# Changes to a minibinder against a sulfatase domain protein

The target is a sulfatase N-terminal domain-containing protein from Actinomycetota.

Target sequence: MDVRFGDEQRTIETATALDAVLTEAARRQTLLFLVGDNGTMVVGVGHPTHAVLLYNPNAGRPPMHALGDATADSCELQPPLAFDGRGFFDRCAIPVDRARHAAQAFFESSGGLPSSVVWESEPVVSTAC

Starting minibinder: MSKAEEFLSKLSESQQKQFKEFKKAVDRGEDASEVMENLLGDPFFAGAAKLEIDDPKVEEALQKVMQGLTPSKEEKDYLKEKLKELLKQ

Backbone model:
Amino acid sequence: MDVRFGDEQRTIETATALDAVLTEAARRQTLLFLVGDNGTMVVGVGHPTHAVLLYNPNAGRPPMHALGDATADSCELQPPLAFDGRGFFDRCAIPVDRARHAAQAFFESSGGLPSSVVWESEPVVSTAC
Amino acid sequence: MSKAEEFLSKLSESQQKQFKEFKKAVDRGEDASEVMENLLGDPFFAGAAKLEIDDPKVEEALQKVMQGLTPSKEEKDYLKEKLKELLKQ
């Protein structure tokens, strides 16, 4: 599976290699791209407590994001839930361990959406964050 | 309602602001490339634009952006022209 973050591109073959790349990318709050057969999962990494999960299907459907535990369009998380300078509402905040588990499930299924999180197609980027 | 206004209504507040800045740069005859690249760094904007502009070359170029790839200079130029065309509809 191809993985991209910053100016880096890697091909990963194992769950251990994915975990290592997720850890390396988490040095700063950045977007990491997992390129599956039918779509790309985007993982916001590097936030100390939370992540975001996006899914970009290859054809014919809108992008999706995973819902966190919060229910409001607020931006109160500290540090801000932002990746590559793009802020996300708190309702998109996924605990880091849950996000890494979802990324591993996506990898192990060769690009299947994990059922451990709820997916939604509404806009999630905010200027307030 | 114009196609540009209809497209804006499908975007988040942040995306609307950035697309309006792109429109201002185009209307002033300024170089809109930096604003466009900032928009394309938003995976939801790229996904929305891919669905809105029914063009195979746009789809190919935006698919690269959505996968964390950088489109070629030719692809970026084509995207800029198609986004400008959307603004005028």

Every structure and outcome here comes from a prediction model and its assessment of the interface, with nothing measured in a laboratory.

## Asp42Tyr/Gln67Leu

With Asp42Tyr/Gln67Leu, the binder is predicted to bind much more weakly than the starting design, which remains the current lead. Originally, the binder's loop residue Asp42 lies against target Arg86, while its Gln67 touches target Val35 and makes a backbone hydrogen bond to Arg4. Losing a negative charge beside arginine may matter, but the variant cannot be placed reliably, so its contacts are unknown.

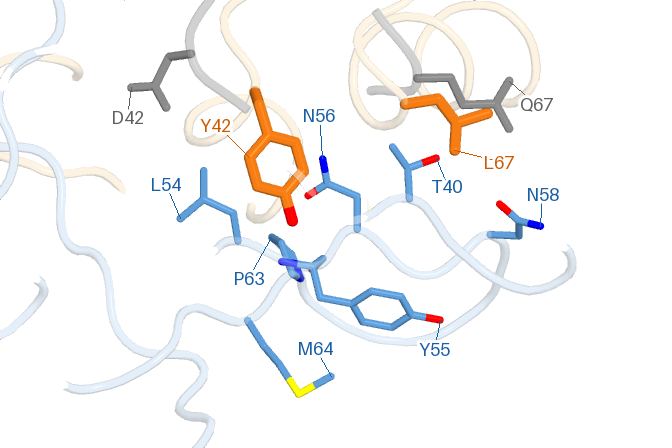
Asp42Tyr/Gln67Leu overlaid on the earlier pose near target Leu54, Asn56 and Asn58, with old side chains gray, new ones orange and target residues blue. Here and below, any dashes link polar atoms that lie close in one sampled model; the text follows the consensus of the predictions, so the two can differ.

## Gly47Ala/Glu59Pro

Gly47Ala/Glu59Pro is predicted to leave binding about the same and is not kept. In binder helix 4, alanine's methyl group reaches target Pro63, which glycine only grazed, but binder Phe44 loses contact with target Pro63, Met64 and His65. The new proline gives up a marginal approach to target Asn58. The gain and losses may cancel.

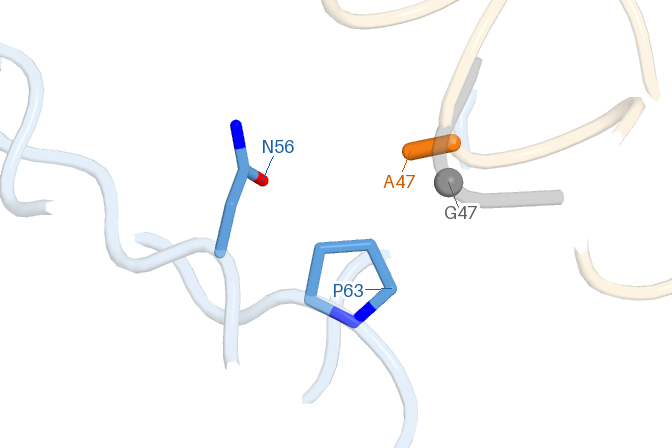
Gly47Ala beside target Asn56 and Pro63.

## Ser14Gln/Gly68Ala

The pair Ser14Gln/Gly68Ala is predicted to weaken binding and is dropped. In the current lead, Ser14 of helix 2 rests against target Ser126 and Thr127, and the binder's loop residue Gly68 skirts target Arg4 and Phe33. Larger side chains may fit poorly at either site, though no dependable model of the complex shows this.

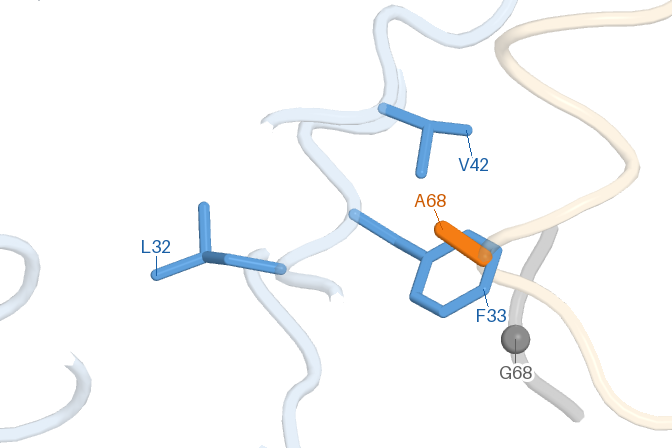
Gly68Ala superimposed on the earlier pose, with target Leu32, Phe33 and Val42.

## Asp42Pro/Phe44Leu

Asp42Pro/Phe44Leu is predicted to weaken binding greatly, so the starting design stays. Binder Phe44 spreads its ring across target Leu54, Pro63, Met64, His65 and Val124. Leucine might cover less of that surface, while proline removes the charge beside target Arg86 and constrains the binder's loop. The variant's position is too uncertain to separate these possibilities.

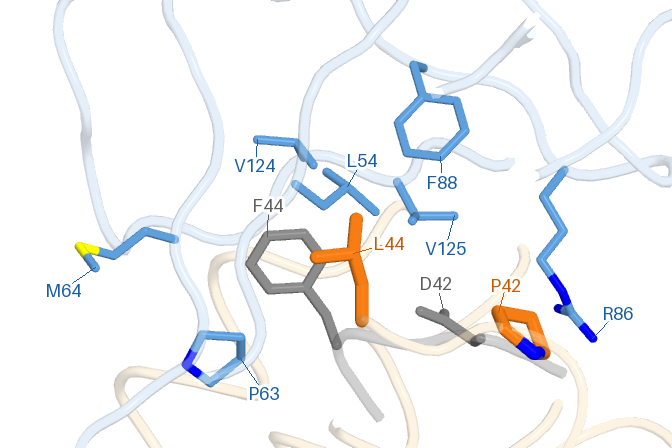
Asp42Pro/Phe44Leu laid over the earlier pose, near target Leu54, Pro63, Arg86 and Val124.

## Asp42Ala/Gly68Lys

The Asp42Ala/Gly68Lys variant is predicted to bind far more weakly and is set aside. It has no trustworthy placement, but electrostatics offers a possible reason: alanine removes a negative charge next to target Arg86, and lysine adds a positive one near target Arg4.

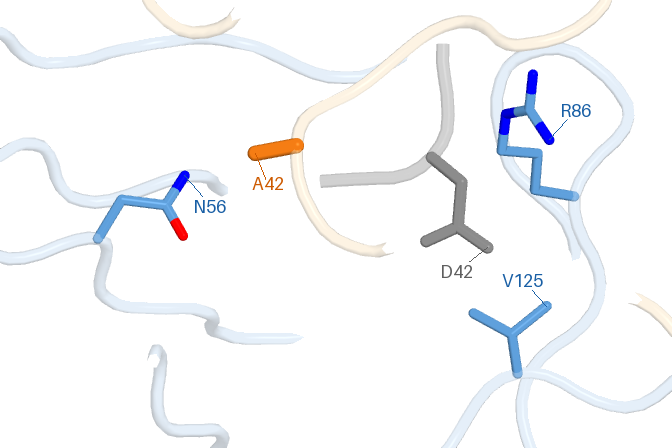
Asp42Ala mapped onto the earlier pose, with target Asn56, Arg86 and Val125.

## Asp42Leu/Phe44Met/Met66Tyr

Together, Asp42Leu/Phe44Met/Met66Tyr is predicted to weaken binding, leaving the current lead unchanged. The binder loses both the aspartate beside target Arg86 and the ring over target Leu54 and Pro63. Tyrosine also adds bulk where binder Met66 lay against target Asn56. The new contacts are unresolved, and no single change can be blamed.

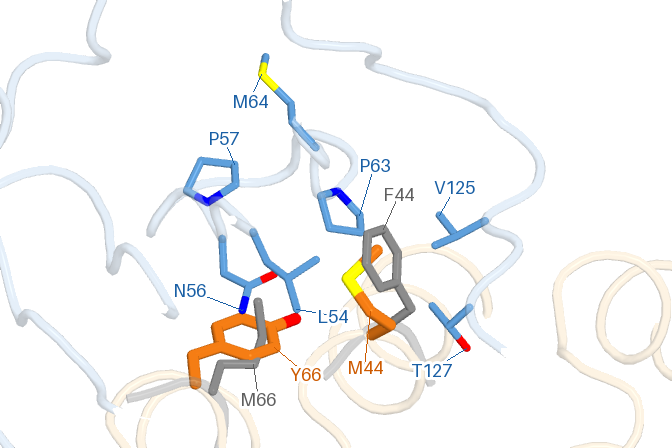
Phe44Met/Met66Tyr among target Leu54, Asn56, Pro57 and Pro63.

## Asp42Asn/Gln63Arg

A binder carrying Asp42Asn/Gln63Arg is predicted to bind more weakly and is not retained. Asparagine keeps roughly aspartate's shape without its charge. In helix 5, binder Gln63 hydrogen-bonds to target Asn58, a pairing that the longer, charged arginine may not reproduce. Either change could be costly, but the modelled arrangement is unreliable.

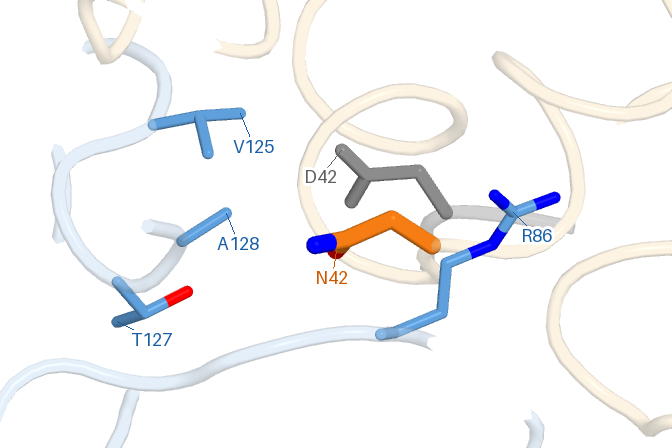
Asp42Asn with target Arg86, Val125, Thr127 and Ala128.

## Pro43Gln/Phe44Asn/Met66Leu

Pro43Gln/Phe44Asn/Met66Leu is predicted to strengthen binding, and this variant becomes the current lead. Where proline touched only target Leu54, binder Gln43 also reaches target Phe33 and hydrogen-bonds to Asn56. Binder Asn44 exchanges the ring's broad packing for hydrogen bonds to target Thr127 and the backbone of Val125. Binder Leu66 preserves methionine's packing and backbone hydrogen bond with target Asn56.

The new polar contacts plausibly outweigh the lost ring, and neither leucine nor methionine at position 44 could offer such side-chain bonds. The trial does not isolate any of the three changes, however.

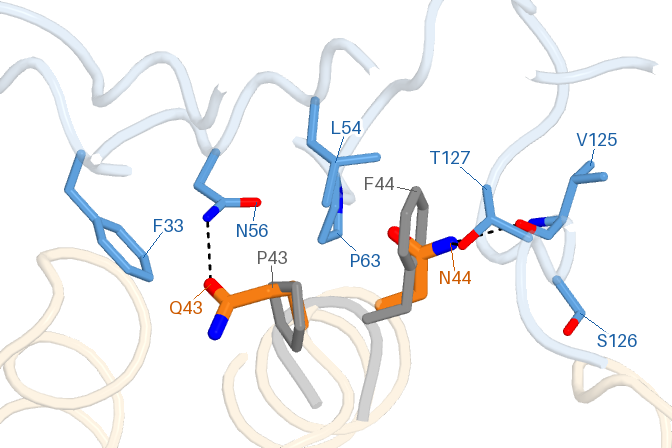
Pro43Gln/Phe44Asn amid target Phe33, Leu54, Asn56, Val125 and Thr127.

## Gln63Arg/Gln67Ala

Relative to the new lead, Gln63Arg/Gln67Ala is predicted to weaken binding sharply and is discarded. Arginine again replaces the hydrogen-bond partner of target Asn58, and alanine may be too short to reach target Val35. Although the variant has no reliable pose, the result suggests that at least one of these helix 5 glutamines matters.

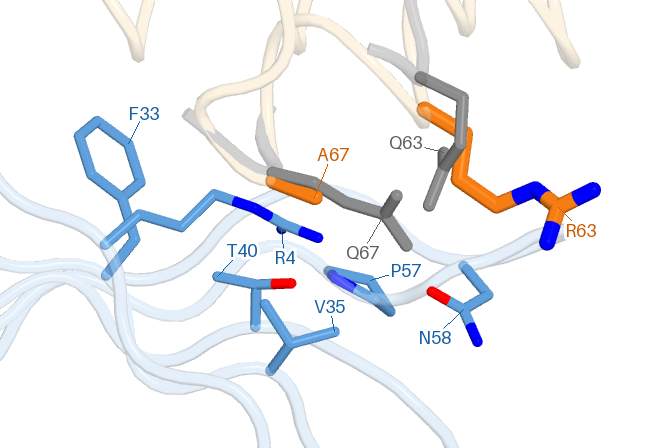
Gln63Arg/Gln67Ala facing target Arg4, Val35 and Asn58.

## Gln15Glu/Leu51Val

With Gln15Glu/Leu51Val, the design is predicted to bind much more tightly, and both changes are carried forward. Binder Gln15 scarcely reached target Ser126, whereas glutamate hydrogen-bonds to it and rests against Ala128. Nearby, binder Ser12 gains contact with target Phe89. The shorter valine loosens leucine's contact with target Arg61 and Pro62, and binder Leu66 loses its backbone bond to target Asn56.

A carboxylate is a good acceptor for a serine hydroxyl, and the gains cluster around it. Glutamate therefore seems the likelier contributor, although it is not tested alone.

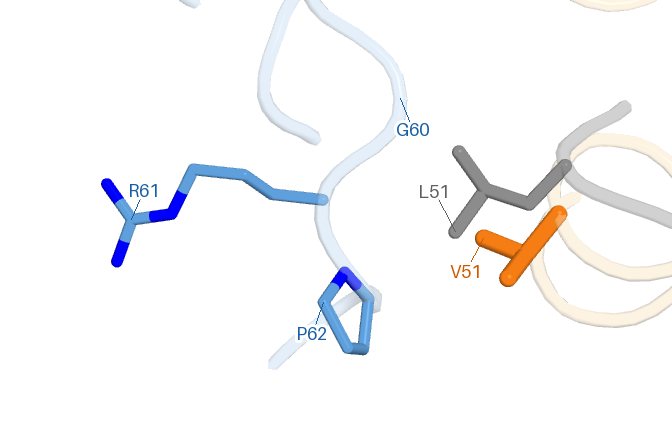
Leu51Val next to target Gly60, Arg61 and Pro62.

## Asp42Glu/Lys50Gly

Asp42Glu/Lys50Gly is predicted to weaken binding substantially and is not adopted. Glutamate forms a salt bridge with target Arg86, which aspartate now only brushes. Glycine, however, loses the hydrogen bond from binder Lys50 to the backbone of target Pro57 and may destabilize helix 4. Binder Ser12 and Ser14 also lose their bonds to the target backbone at Ala128 and Cys129. The salt bridge and new contacts with target Pro123 and Ala59 apparently cannot compensate.

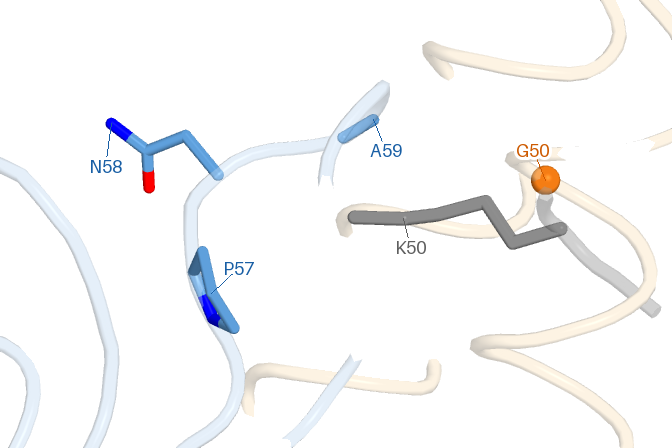
Lys50Gly alongside target Pro57, Asn58 and Ala59.

## Glu59Lys/Leu69Phe

The Glu59Lys/Leu69Phe design is predicted to bind much more weakly, so the current lead stands. Lysine reverses a charge at the edge of the target's Asn58 to Gly60 loop, and phenylalanine puts a rigid ring where binder Leu69 meets target Arg4. Repulsion from target Arg61 or crowding is conceivable, but the variant cannot be positioned with confidence.

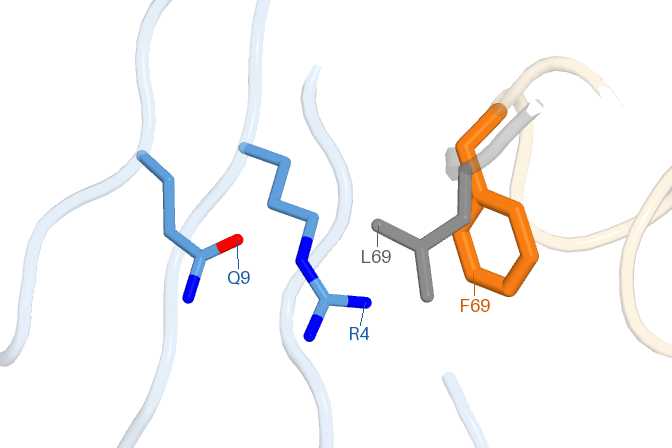
Leu69Phe overlaid on the earlier pose beside target Arg4 and Gln9.

## Gly41Tyr/Lys50Val/Gly68Glu

Introducing Gly41Tyr/Lys50Val/Gly68Glu is predicted to weaken binding severely, and none of the changes is kept. Binder Gly41 makes a backbone hydrogen bond to target Arg86, which a bulky tyrosine might disturb. Valine cannot supply lysine's bond to target Pro57, and replacing binder Gly68 may restrict its loop. Without a credible pose, these remain inferences.

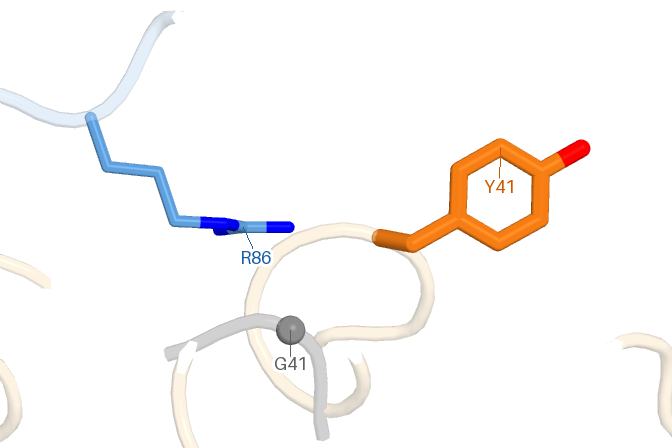
Gly41Tyr superimposed on the earlier pose next to target Arg86.

## Ala48Gln/Lys50Arg

The Ala48Gln/Lys50Arg variant is predicted to bind more tightly and takes over as the current lead. Binder Gln48 lies against target Pro63, which alanine hardly reached. Binder Arg50 keeps the bond to the target backbone at Pro57, adds another at Arg61 and contacts Gly60. Binder Leu66 also regains its backbone bond to target Asn56. Arginine's broad hydrogen-bonding group seems well suited to the carbonyls of this loop, though glutamine may share the credit.

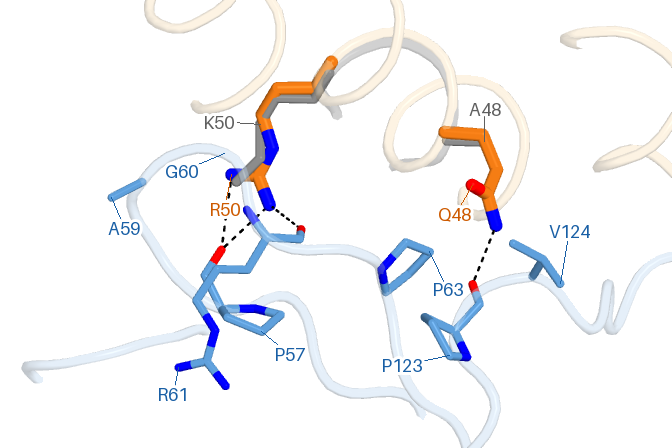
Ala48Gln/Lys50Arg with target Pro57, Gly60, Arg61 and Pro63.

## Ser14Tyr/Asp42Ser

Ser14Tyr/Asp42Ser is predicted to weaken binding and is left behind. Binder Ser14 hydrogen-bonds to the backbone of target Cys129, whereas tyrosine loses that bond and merely skims target Arg86. Binder position 42 makes little contact before or after. The lost bond is the most visible explanation, but the missing charge could also contribute.

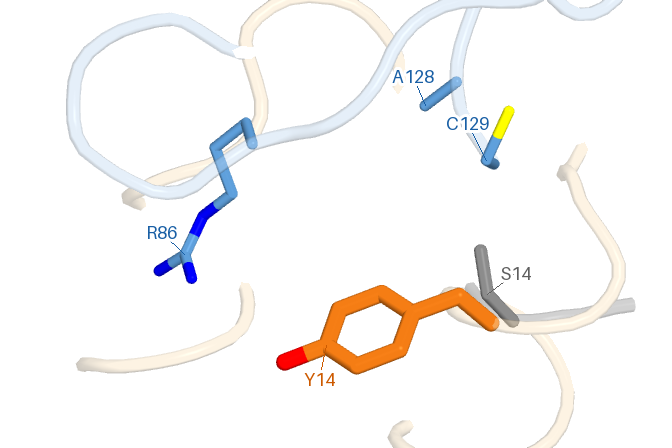
Ser14Tyr near target Arg86, Ala128 and Cys129.

## Ser12Ala/Arg50Gln/Val51Leu

With Ser12Ala/Arg50Gln/Val51Leu, the binder is predicted to bind far more weakly, and the current lead is retained. Alanine touches target Val125 but loses serine's contact with Phe89 and its bond to the Ala128 backbone. Glutamine forfeits arginine's bonds to target Pro57 and Arg61, and binder Glu59 loses its bond to target Gly60. Leucine covers a little more of that loop than valine does, which apparently cannot replace the lost hydrogen bonding.

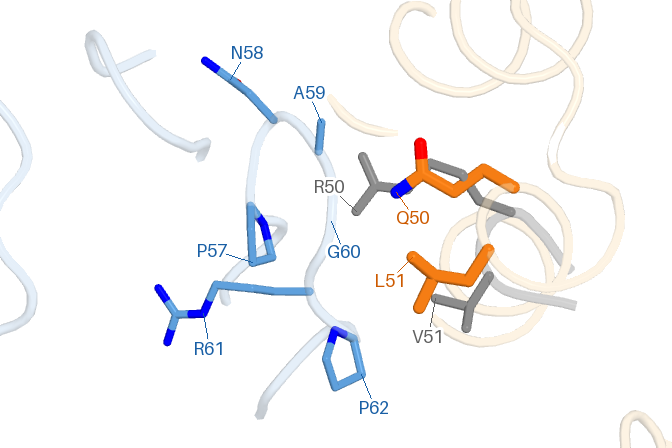
Arg50Gln/Val51Leu along target residues Pro57 to Pro62.

## Lys10Met/Leu66Phe/Leu69Val

Lys10Met/Leu66Phe/Leu69Val is predicted to weaken binding greatly and is not carried forward. Methionine loses lysine's contact with target Val124. Binder Phe66 still touches target Asn56 but lacks the backbone bond, while binder Val69 stays against target Arg4. Elsewhere, binder Asn38 loses a hydrogen bond to target Arg86, and binder Gln43 parts from target Phe33. These scattered losses suggest a shift across the interface.

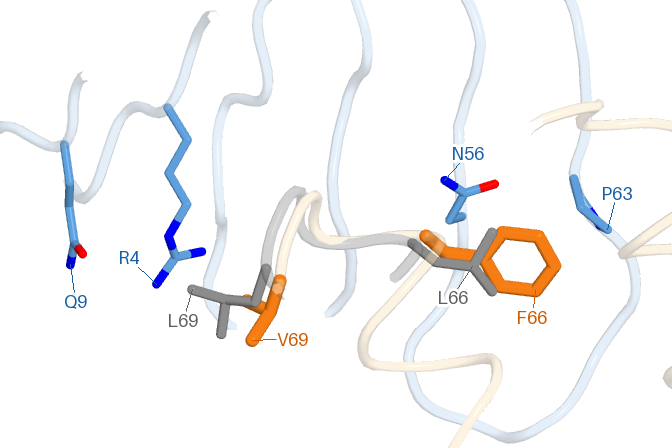
Leu66Phe/Leu69Val with target Arg4, Gln9, Asn56 and Pro63.

## Gln15Glu/Pro43Gln/Phe44Asn/Ala48Gln/Lys50Arg/Leu51Val/Met66Leu

The best design overall combines these seven changes. It is predicted to bind much more tightly than the starting design, with a confidently modelled interface.

Final sequence: MSKAEEFLSKLSESEQKQFKEFKKAVDRGEDASEVMENLLGDQNFAGQARVEIDDPKVEEALQKVLQGLTPSKEEKDYLKEKLKELLKQ

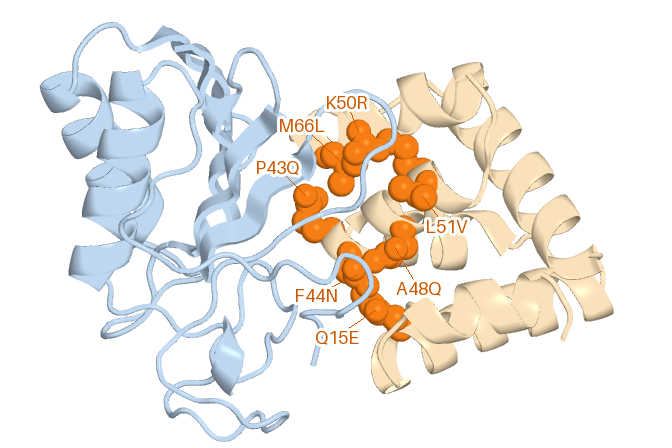
The whole final complex, with the target pale blue, the binder pale orange and side chains that differ from the start as orange spheres.

The predictions favor polar side chains that can hydrogen-bond to the target's loops, often to their backbone. Against the target's Ser126 to Cys129 tail, this means small hydroxyl groups at binder positions 12 and 14, glutamate at 15 and asparagine at 44. Along the target's Asn56 to Pro63 stretch, it means arginine at binder position 50, glutamate at 59 and glutamines at 43 and 63, with packing from binder Gln48, Val51 and Leu66. Around these regions, binder Lys10 meets target Val124, binder Asn38 and Gly41 hold target Arg86, and binder Gln67 and Leu69 cover target Val35 and Arg4.

The predictions disfavor removing these hydrogen bonds or introducing aromatic bulk at binder positions 14, 41, 66 and 69. Every variant that replaces binder Asp42 or Gly68 is also predicted to bind more weakly, which their sparse contacts do not fully explain. Because no change is tested alone, these preferences are best supported in the combinations tried.